The target was an Asp23/Gls24 family envelope stress response protein from Candidatus Hakubella thermalkaliphila: MISIKNEYGEIRISEEAIADIASCTAMQCYGVVGLAGRTFPKGIPDFLKKSLKKGVLVSQREDDSYDLDLYVVIEYGTRLAEVARNLCEQVRYQVESMTGARVGHVEVHVQRLKMDK

The starting binder was an antibody Fv: VH: DVQLQESGPSLVKPSQTLSLTCSVTGDSITNFLWSWIRKFPGNRLEYMGYVSSIGVTYYNPSLKSRISITRDTSKNQYYLDLNSVTTEDTATYYCANGEFDYWGQGTLVTVSA VL: DIVLTQSPATLSVTPGNSVSLSCRASQSILSNLHWYQQKSHESPRLLIKFASELESGIPSRFSGSGSGTDFTLSINSVETEDFGMYFCQQDFMLPVTFGGGTKLEIK

Backbone model:
């Protein structure tokens, strides 16, 4: 939960909202063709499991920044690193601009779908 | 080197479906993301959508679900279907690869009665 | 959709002189901006990718710069084969969008 205070009160932004923005942004990134299945790191708290079902893991750091882990399908060969870099930068930009949250680390976990005729 | 070539009718009547073929040589369409782009009179370019190496599609929302992109891997071809066309769909249609470094020569499609 | 605004719409130049073409994005697209040349009756040709990376086979008189919202294509010592249309294109967000173009013509 992000809490943003100003002279008029407090704004609370859920980590679910951060995950929703990140997953929606990932689907808008050129070269990303899907959000992949869930491979959970060991010991994931129950309150984070809902956001992981959207292909995004959101973790709050002690300094109140957020780390994002994205589980995506990127469709194609020679530009995989460039697509992944663009995805990270685009997600960071959109999460920070829409929520005011500070994003620390964005890591991309690329998965491949099986060929389907 | 990769080569792309559009083919299909040059004249389509309003309310019909515009159907185009992109024939790819020099690579397999299962290796790349493959796109359709059109250029309207007046030099405005519009990205229409893609089909991925595994058959996943993206369509520009501006086309309001009128668009379908399919492929035939055995022929190394992918296709554009644009339903319910109007004169506003008159354009030069291009196929291109996912990185846009290979383009077909383009085919002019006129929509008129 | 991200709007790319190119200026000027038309640029007249004497061969041998240098020019700069502008592309402005409606929001930050970082460096996800690419430049194309299109001559009459031809398909677009990729010149510059990722704002500044010269595509293989493109003459070194072409260069690109910028990031965020403001991008420039520069042509050092314009040659007669350089006349035609120039488009910028972004792939930061879907849908992919193109600028309206700049026509480079002989003065």
């Amino acid at each position: 939960m992000i809490s943003i205070k100003n002279e008029y009160g407090e704004i609370r932004i859920s980590e679910e909202a951060i995950a929703d923005i990140a997953s929606c942004t990932a689907m808008q990134c050129y070269g990303v063709v899907g959000l992949a299945g869930r491979t959970f790191p060991k010991g994931i708290p129950d309150f984070l499991k809902k956001s992981l079902k959207k292909g995004v893991l959101v973790s709050q750091r002690e300094d109140d920044s957020y780390d994002l882990d994205l589980y995506v399908v990127i469709e194609y060969g020679t530009r995989l690193a460039e697509v992944a870099r663009n995805l990270c930068e685009q997600v960071r930009y959109q999460v920070e601009s829409m929520t005011g949250a500070r994003v620390g680390h964005v890591e991309v976990h690329v998965q491949r779908l099986k060929m389907d005729k | 080197d990769v080569q792309l070539q559009e083919s299909g009718p040059s004249l389509v009547k309003p309310s019909q479906t515009l159907s185009l073929t992109c024939s790819v040589t020099g690579d397999s369409i299962t290796n790349f993301l493959w796109s359709w782009i059109r250029k309207f009179p007046g030099n405005r370019l519009e990205y229409m959508g893609y089909v991925s190496s595994i058959g996943v599609t993206y369509y520009n929302p501006s086309l309001k679900s009128r668009i379908s992109i399919t492929r035939d891997t055995s022929k190394n071809q992918y296709y554009l279907d644009l339903n319910s066309v109007t004169t506003e769909d008159t354009a030069t249609y291009y196929c291109a690869n996912g990185e846009f470094d290979y383009w077909g020569q383009g085919t002019l499609v006129t929509v008129s009665a | 959709d991200i709007v790319l605004t190119q200026s000027p719409a038309t640029l007249s130049v004497t061969p041998g002189n240098s020019v700069s073409l502008s592309c402005r994005a409606s929001q930050s697209i970082l460096s996800n901006l690419h430049w194309y040349q299109q001559k009459s009756h031809e398909s677009p040709r990729l010149l510059i990718k990722f704002a500044s990376e010269l595509e293989s086979g493109i003459p070194s008189r072409f260069s690109g710069s910028g990031s965020g919202t403001d991008f420039t294509l520069s042509i050092n010592s314009v040659e007669t084969e350089d006349f035609g249309m120039y488009f910028c294109q972004q792939d930061f967000m879907l849908p992919v969008t193109f600028g309206g173009g700049t026509k480079l013509e002989i003065k």

The site combined a helical face bearing target Gln28, Glu82, Asn86 and Glu89 with an adjoining surface of loops and strands that presented Tyr30, Val33, Glu75 and Arg79. VL covered mainly the helices, VH covered the loops and strands, and both met at Tyr30. Binder residues are marked VH or VL and numbered sequentially along each chain; residues without a chain label belong to the target.

Every structure and binding outcome here was computed, and none was measured. Each mutant was compared with the parent, meaning the best design up to that point.

VH F32H+V56T was predicted to perform better than the parent. In CDR-H2, VH Val56 had rested against Val33, whereas the similarly sized threonine hydrogen-bonded to that residue's backbone. VH His32, in CDR-H1, grazed Glu75, where phenylalanine had made no lasting contact. Nearby, VH Leu33 and VH Tyr50 gained hydrogen bonds, although VH Glu99 lost one. Better polar pairing may explain the gain, but the mutations were not separated. This mutant became the parent.

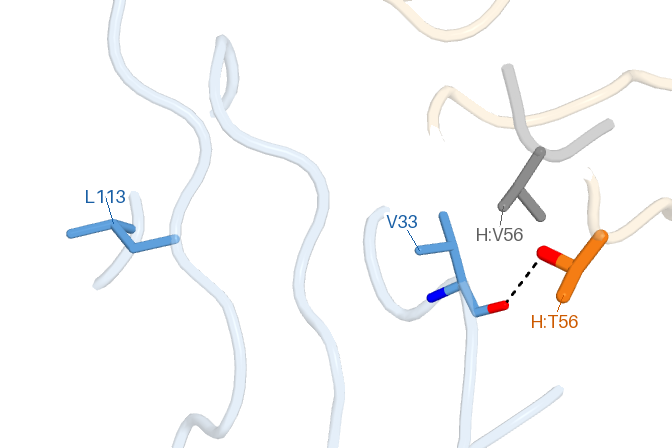
VH V56T near target Val33 and Leu113, with the old side chain gray, the new one orange and target residues blue. Throughout, dashed lines are the polar contacts of just the one model drawn; the discussion ignores those that don't recur across predictions.

VH Y50R + VL L30F sharply lowered predicted affinity, and no reliable complex emerged. In the parent, VH Tyr50 of CDR-H2 lay against Val33 and hydrogen-bonded to the Val32 backbone, while VL Leu30 of CDR-L1 only brushed Arg85 and Glu89. Replacing a well-seated ring with a flexible cation seemed the likelier cause.

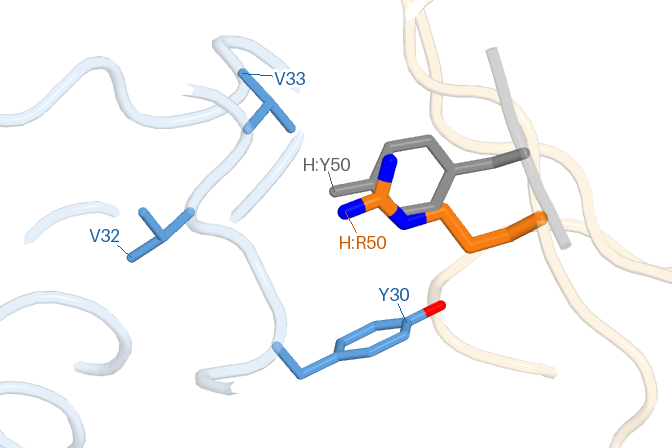
VH Y50R beside target Tyr30, Val32 and Val33.

With VH S53V+Y58M, both in CDR-H2, the modelled complex was far weaker and its geometry uncertain. VH Ser53 had bonded to Glu75 through both backbone and hydroxyl, and valine could not supply the latter bond. VH Tyr58 had only skimmed Gln28, though its loss may also have mattered.

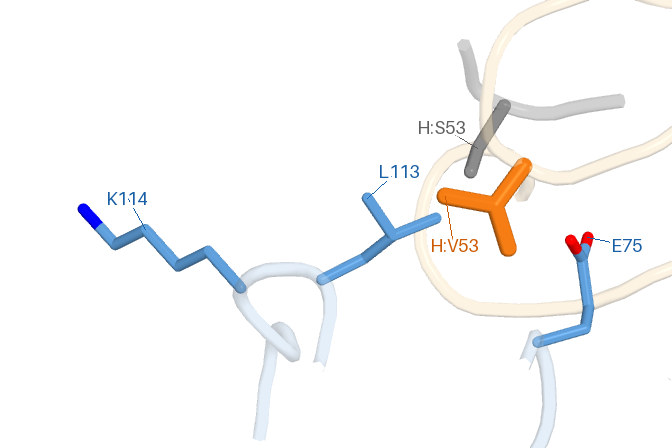
VH S53V with target Glu75, Leu113 and Lys114.

VH T56L was predicted to perform worse than the parent. Leucine touched Val33 but could not hydrogen-bond to its backbone. VH Tyr50 also lost its bond to Val32, and VH Ile54 came away from Val33 and Val73. This single mutation suggested that a small hydroxyl-bearing residue seated CDR-H2 better than a larger hydrocarbon.

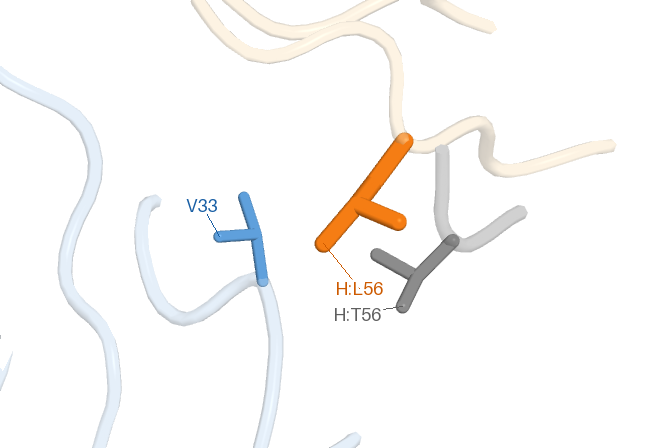
VH T56L next to target Val33.

VL Q27T+L30Y, in CDR-L1, kept predicted affinity near baseline. VL Tyr30 reached Glu89 and hydrogen-bonded to it, where leucine had made only glancing contact, and neither residue at VL position 27 engaged the target. The new bond may have gained little because water competes well at the edge of an interface. The parent was retained.

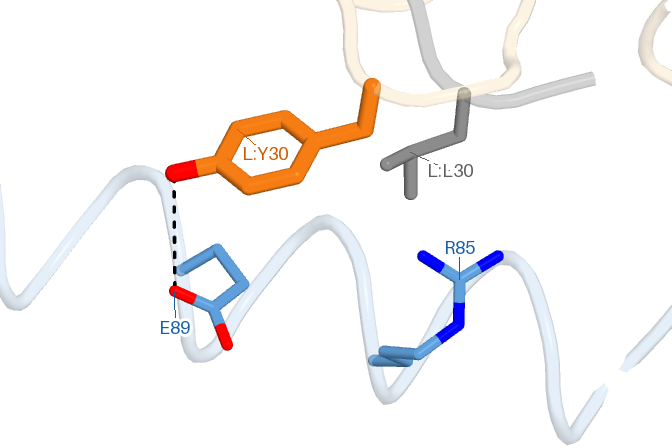
VL L30Y near target Arg85 and Glu89.

When VH F100Y was introduced in CDR-H3, the modelled complex was about as tight as before. The ring stayed against target Tyr30 and added a hydrogen bond to it, while the bond from VH Tyr50 to Val32 disappeared. The hydroxyl brought no evident benefit, and phenylalanine was kept.

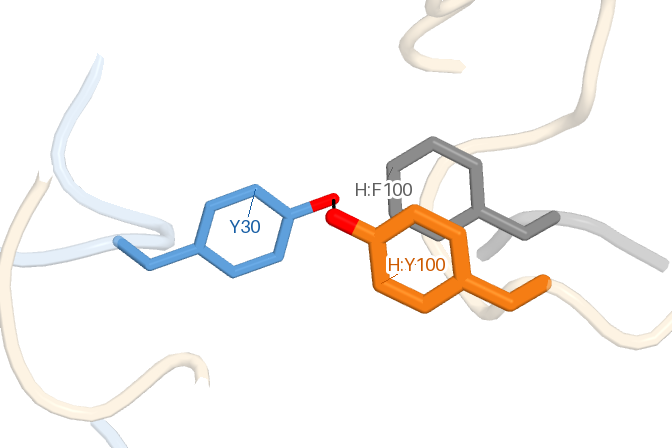
VH F100Y beside target Tyr30.

VH L33F, in CDR-H1, performed worse than the parent in the prediction. Phenylalanine preserved leucine's contact and backbone bond with Glu75 and extended to Tyr30, Gly31 and Val33. However, VH Tyr50 lost its hold on Val32 and Val33, and VH Ile54 left Val73. The rigid ring apparently won its contacts at the expense of CDR-H2.

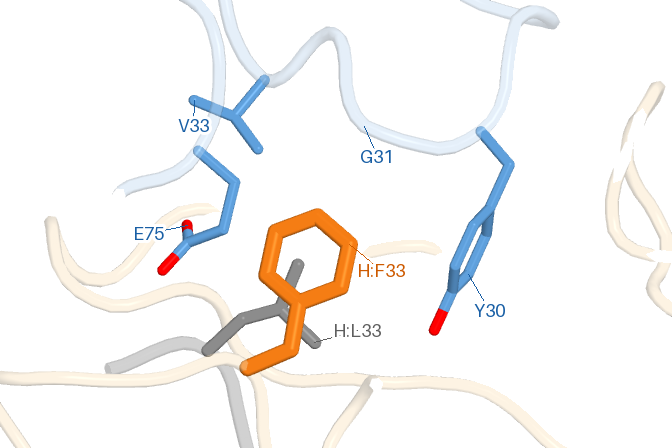
VH L33F among target Tyr30, Gly31, Val33 and Glu75.

VH Y50D+T56I greatly reduced predicted affinity and left no dependable binding mode. The mutations removed both the ring lying on Val33 and the hydroxyl bonded to its backbone. Aspartate would also have put a charge beside a nonpolar patch, where shedding water is costly.

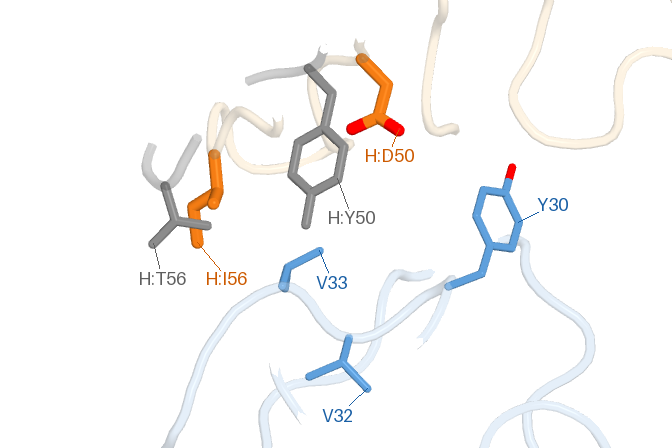
VH Y50D+T56I with target Tyr30, Val32 and Val33.

With VH S35M + VL L30Q, the computed complex was much weaker and could not be placed with confidence. VH Ser35 of CDR-H1 had lightly touched target Tyr30, and VL Leu30 had been peripheral. Methionine may have crowded the space around target Tyr30, but such faint parental contacts did not settle the cause.

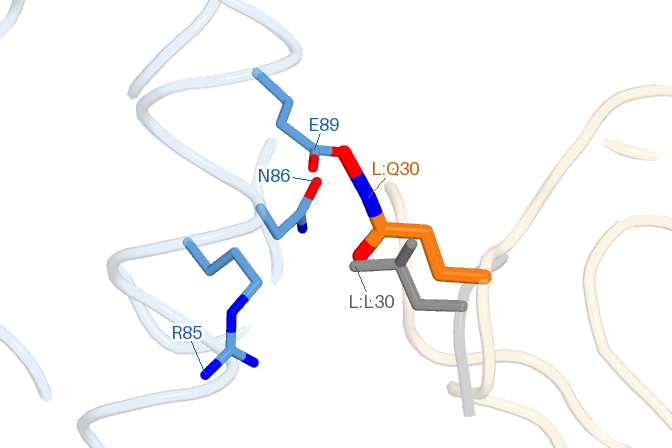
VL L30Q near target Arg85, Asn86 and Glu89.

VH L33F+I54V was predicted to perform far worse than the parent. Phenylalanine again spread across the target but now lacked the backbone bond to Glu75. VH Ile54 had touched Val33, Val73 and Arg112, whereas the shorter valine met Lys114 instead, and VH Tyr50 and VH Thr56 lost their hydrogen bonds. The deficit exceeded that of VH L33F alone, suggesting that isoleucine's reach helped anchor the loop.

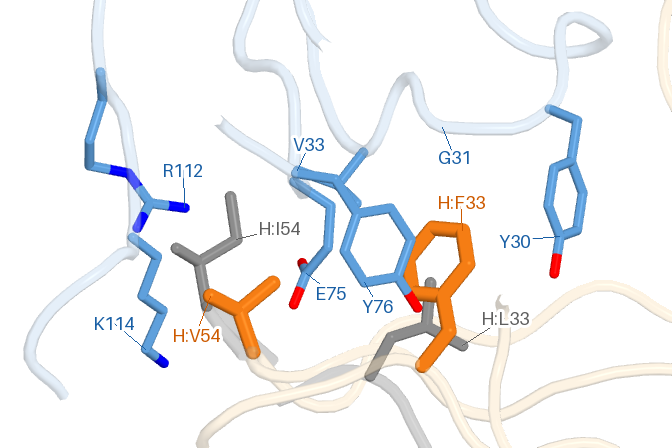
VH L33F+I54V with target Tyr30, Val33, Glu75, Arg112 and Lys114.

VH I54S+E99A lowered predicted affinity steeply. Serine gave up isoleucine's nonpolar contacts and merely grazed Glu75 and Leu113. In CDR-H3, VH Glu99 had touched Gly77 and bonded to the Thr78 backbone, while alanine only brushed Tyr30. VH Thr56 lost its bond too. Either truncation could have loosened the interface.

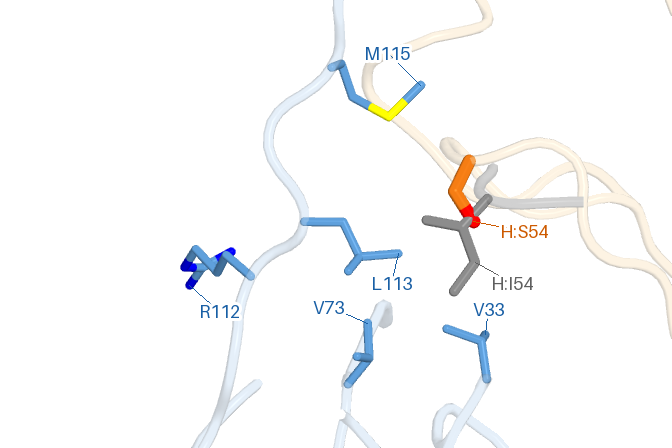
VH I54S near target Val33, Val73, Arg112 and Leu113.

When VH Y50W+S53E was introduced, the predicted complex was far weaker. Tryptophan contacted Tyr30 and Val33 but lacked tyrosine's bond to Val32. VH Glu53 bonded to the Tyr76 backbone, yet placed a negative charge beside Glu75, formerly serine's partner. VH Glu99 also lay near Glu75, so repulsion plausibly contributed.

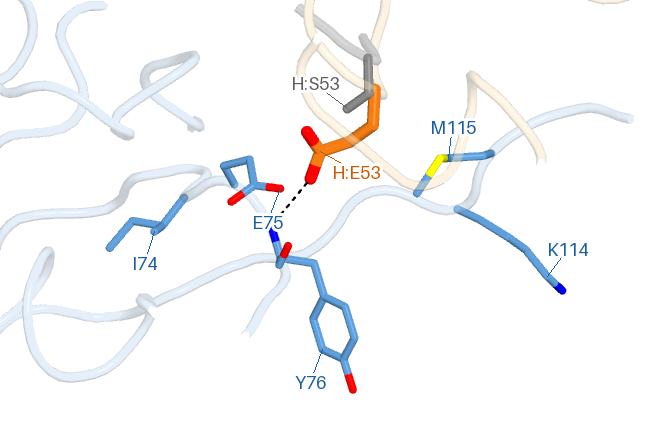
VH S53E beside target Glu75, Tyr76 and Lys114.

VH L33Y was predicted to perform much worse than the parent and yielded no trustworthy structure. Leucine had fitted against Glu75 while bonding to it through the backbone. Together with the phenylalanine result, this implied that an aromatic ring suited the position poorly, and that an added hydroxyl was harder still to accommodate.

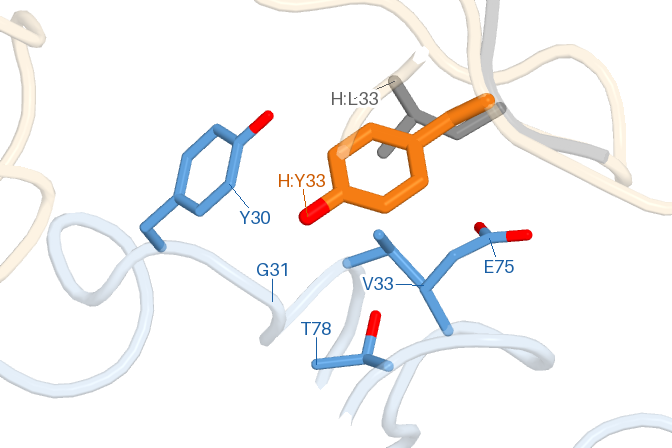
VH L33Y among target Tyr30, Gly31, Val33, Glu75 and Thr78.

VH S52G+I54S cut predicted affinity severely, leaving the binder's placement unresolved. Both original side chains had rested on Val33, with isoleucine also reaching Val73. The mutations probably stripped cover from this nonpolar patch, and glycine may have made CDR-H2 more mobile.

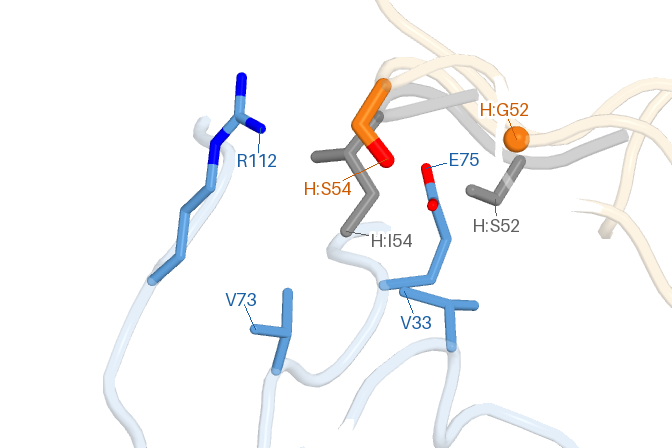
VH S52G+I54S, overlaid on the parent's pose, with target Val33, Val73, Glu75 and Arg112.

With VL D91P, in CDR-L3, the modelled complex was tighter. Proline contacted target Tyr30 as aspartate had, and the adjacent VL Phe92 gained a backbone-to-backbone hydrogen bond with that residue. VL Met93 also met Gln28. Removing a carboxylate from beside the aromatic ring may have outweighed the loss of the VH Tyr50 bond and the approach of VL Lys49 to the like-charged Arg79. This mutant became the parent.

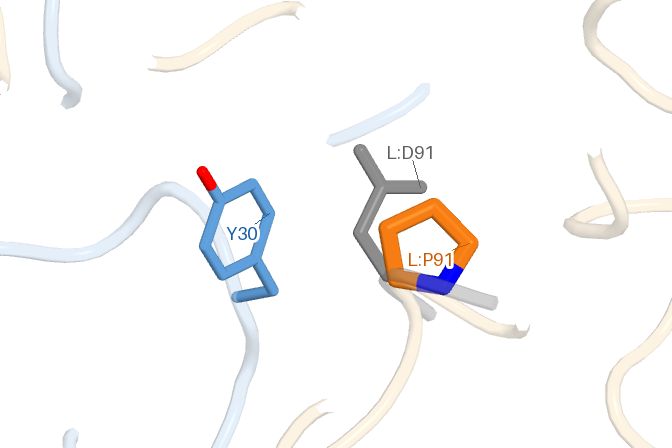
VL D91P against target Tyr30.

VL F50W+P91T was predicted to outperform that parent and replaced it. In CDR-L2, tryptophan lay against Arg79 and Glu82 as phenylalanine had, offering a broader aromatic face of the kind that suits arginine. Threonine kept the Tyr30 contact, though VL Phe92 lost its new bond. The contacts did not explain the gain or assign it to either mutation, but proline was evidently not essential.

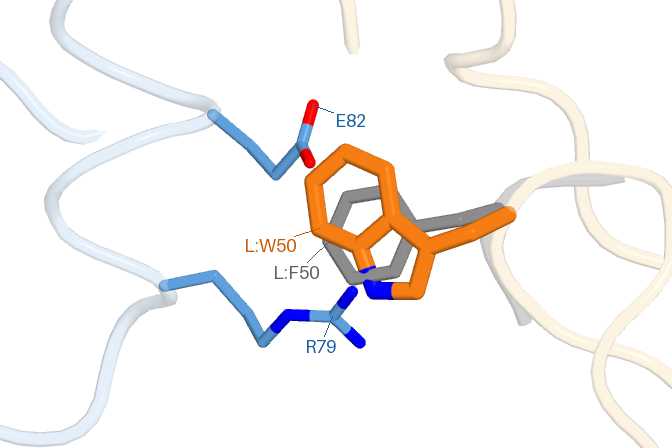
VL F50W beside target Arg79 and Glu82.

VH L33M+S53Y left predicted affinity essentially unchanged. Flexible methionine retained leucine's interactions with Glu75 and also reached Tyr30. VH Tyr53 lost serine's side-chain bond to Glu75 but kept the backbone bond and spread over Val33, Val73, Tyr76 and Lys114. Broader contact may have offset the missing bond, and the parent stood.

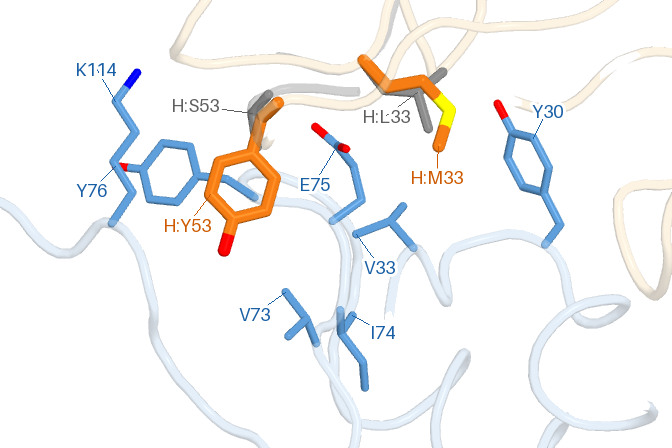
VH L33M+S53Y with target Tyr30, Val33, Val73, Glu75, Tyr76 and Lys114.

The best design carried VH F32H+V56T and VL F50W+D91T. It was predicted to bind far better than the starting Fv, with moderate confidence in the modelled interface.

Its sequence was: VH: DVQLQESGPSLVKPSQTLSLTCSVTGDSITNHLWSWIRKFPGNRLEYMGYVSSIGTTYYNPSLKSRISITRDTSKNQYYLDLNSVTTEDTATYYCANGEFDYWGQGTLVTVSA VL: DIVLTQSPATLSVTPGNSVSLSCRASQSILSNLHWYQQKSHESPRLLIKWASELESGIPSRFSGSGSGTDFTLSINSVETEDFGMYFCQQTFMLPVTFGGGTKLEIK

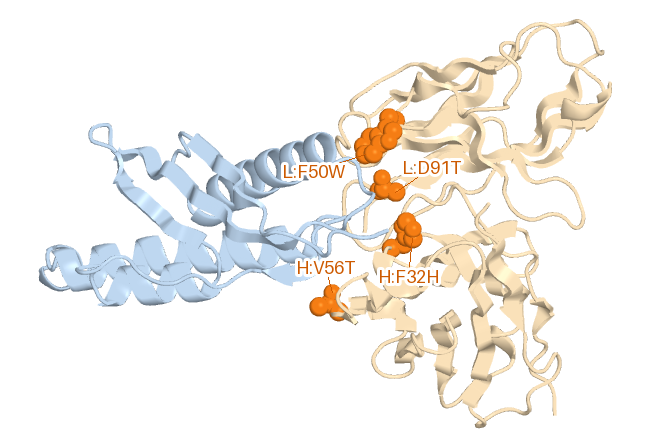
The final complex, with the target pale blue, the binder pale orange and side chains that differ from the start as orange spheres.

The predictions favored a binder that surrounded target Tyr30 with uncharged side chains: an aromatic ring at VH position 100, VL Leu94 and VL Val96, and threonine or proline rather than aspartate at VL position 91. Backbone bonds from VH Gly98 to Tyr30 and from VL Leu94 to Gln28 framed this core. The Val33 and Val73 patch was best served by VH Tyr50, VH Ser52 and VH Ile54, with VH Thr56 bonding to the target backbone. At Glu75, the models favored a nonaromatic hydrophobic residue at VH position 33 and serine at VH position 53, although tyrosine there was tolerated alongside VH Met33. In the best design, Arg79 met the aromatic VL Trp50 and formed a salt bridge with VL Glu53.

The clearest things to avoid were aromatic rings at VH position 33 and leucine at VH position 56. Replacing VH Tyr50, shortening VH Ile54 and placing an acid beside Glu75 also accompanied large predicted losses, though only in paired mutations. Extra hydrogen bonds or wider contact did not by themselves improve predicted binding.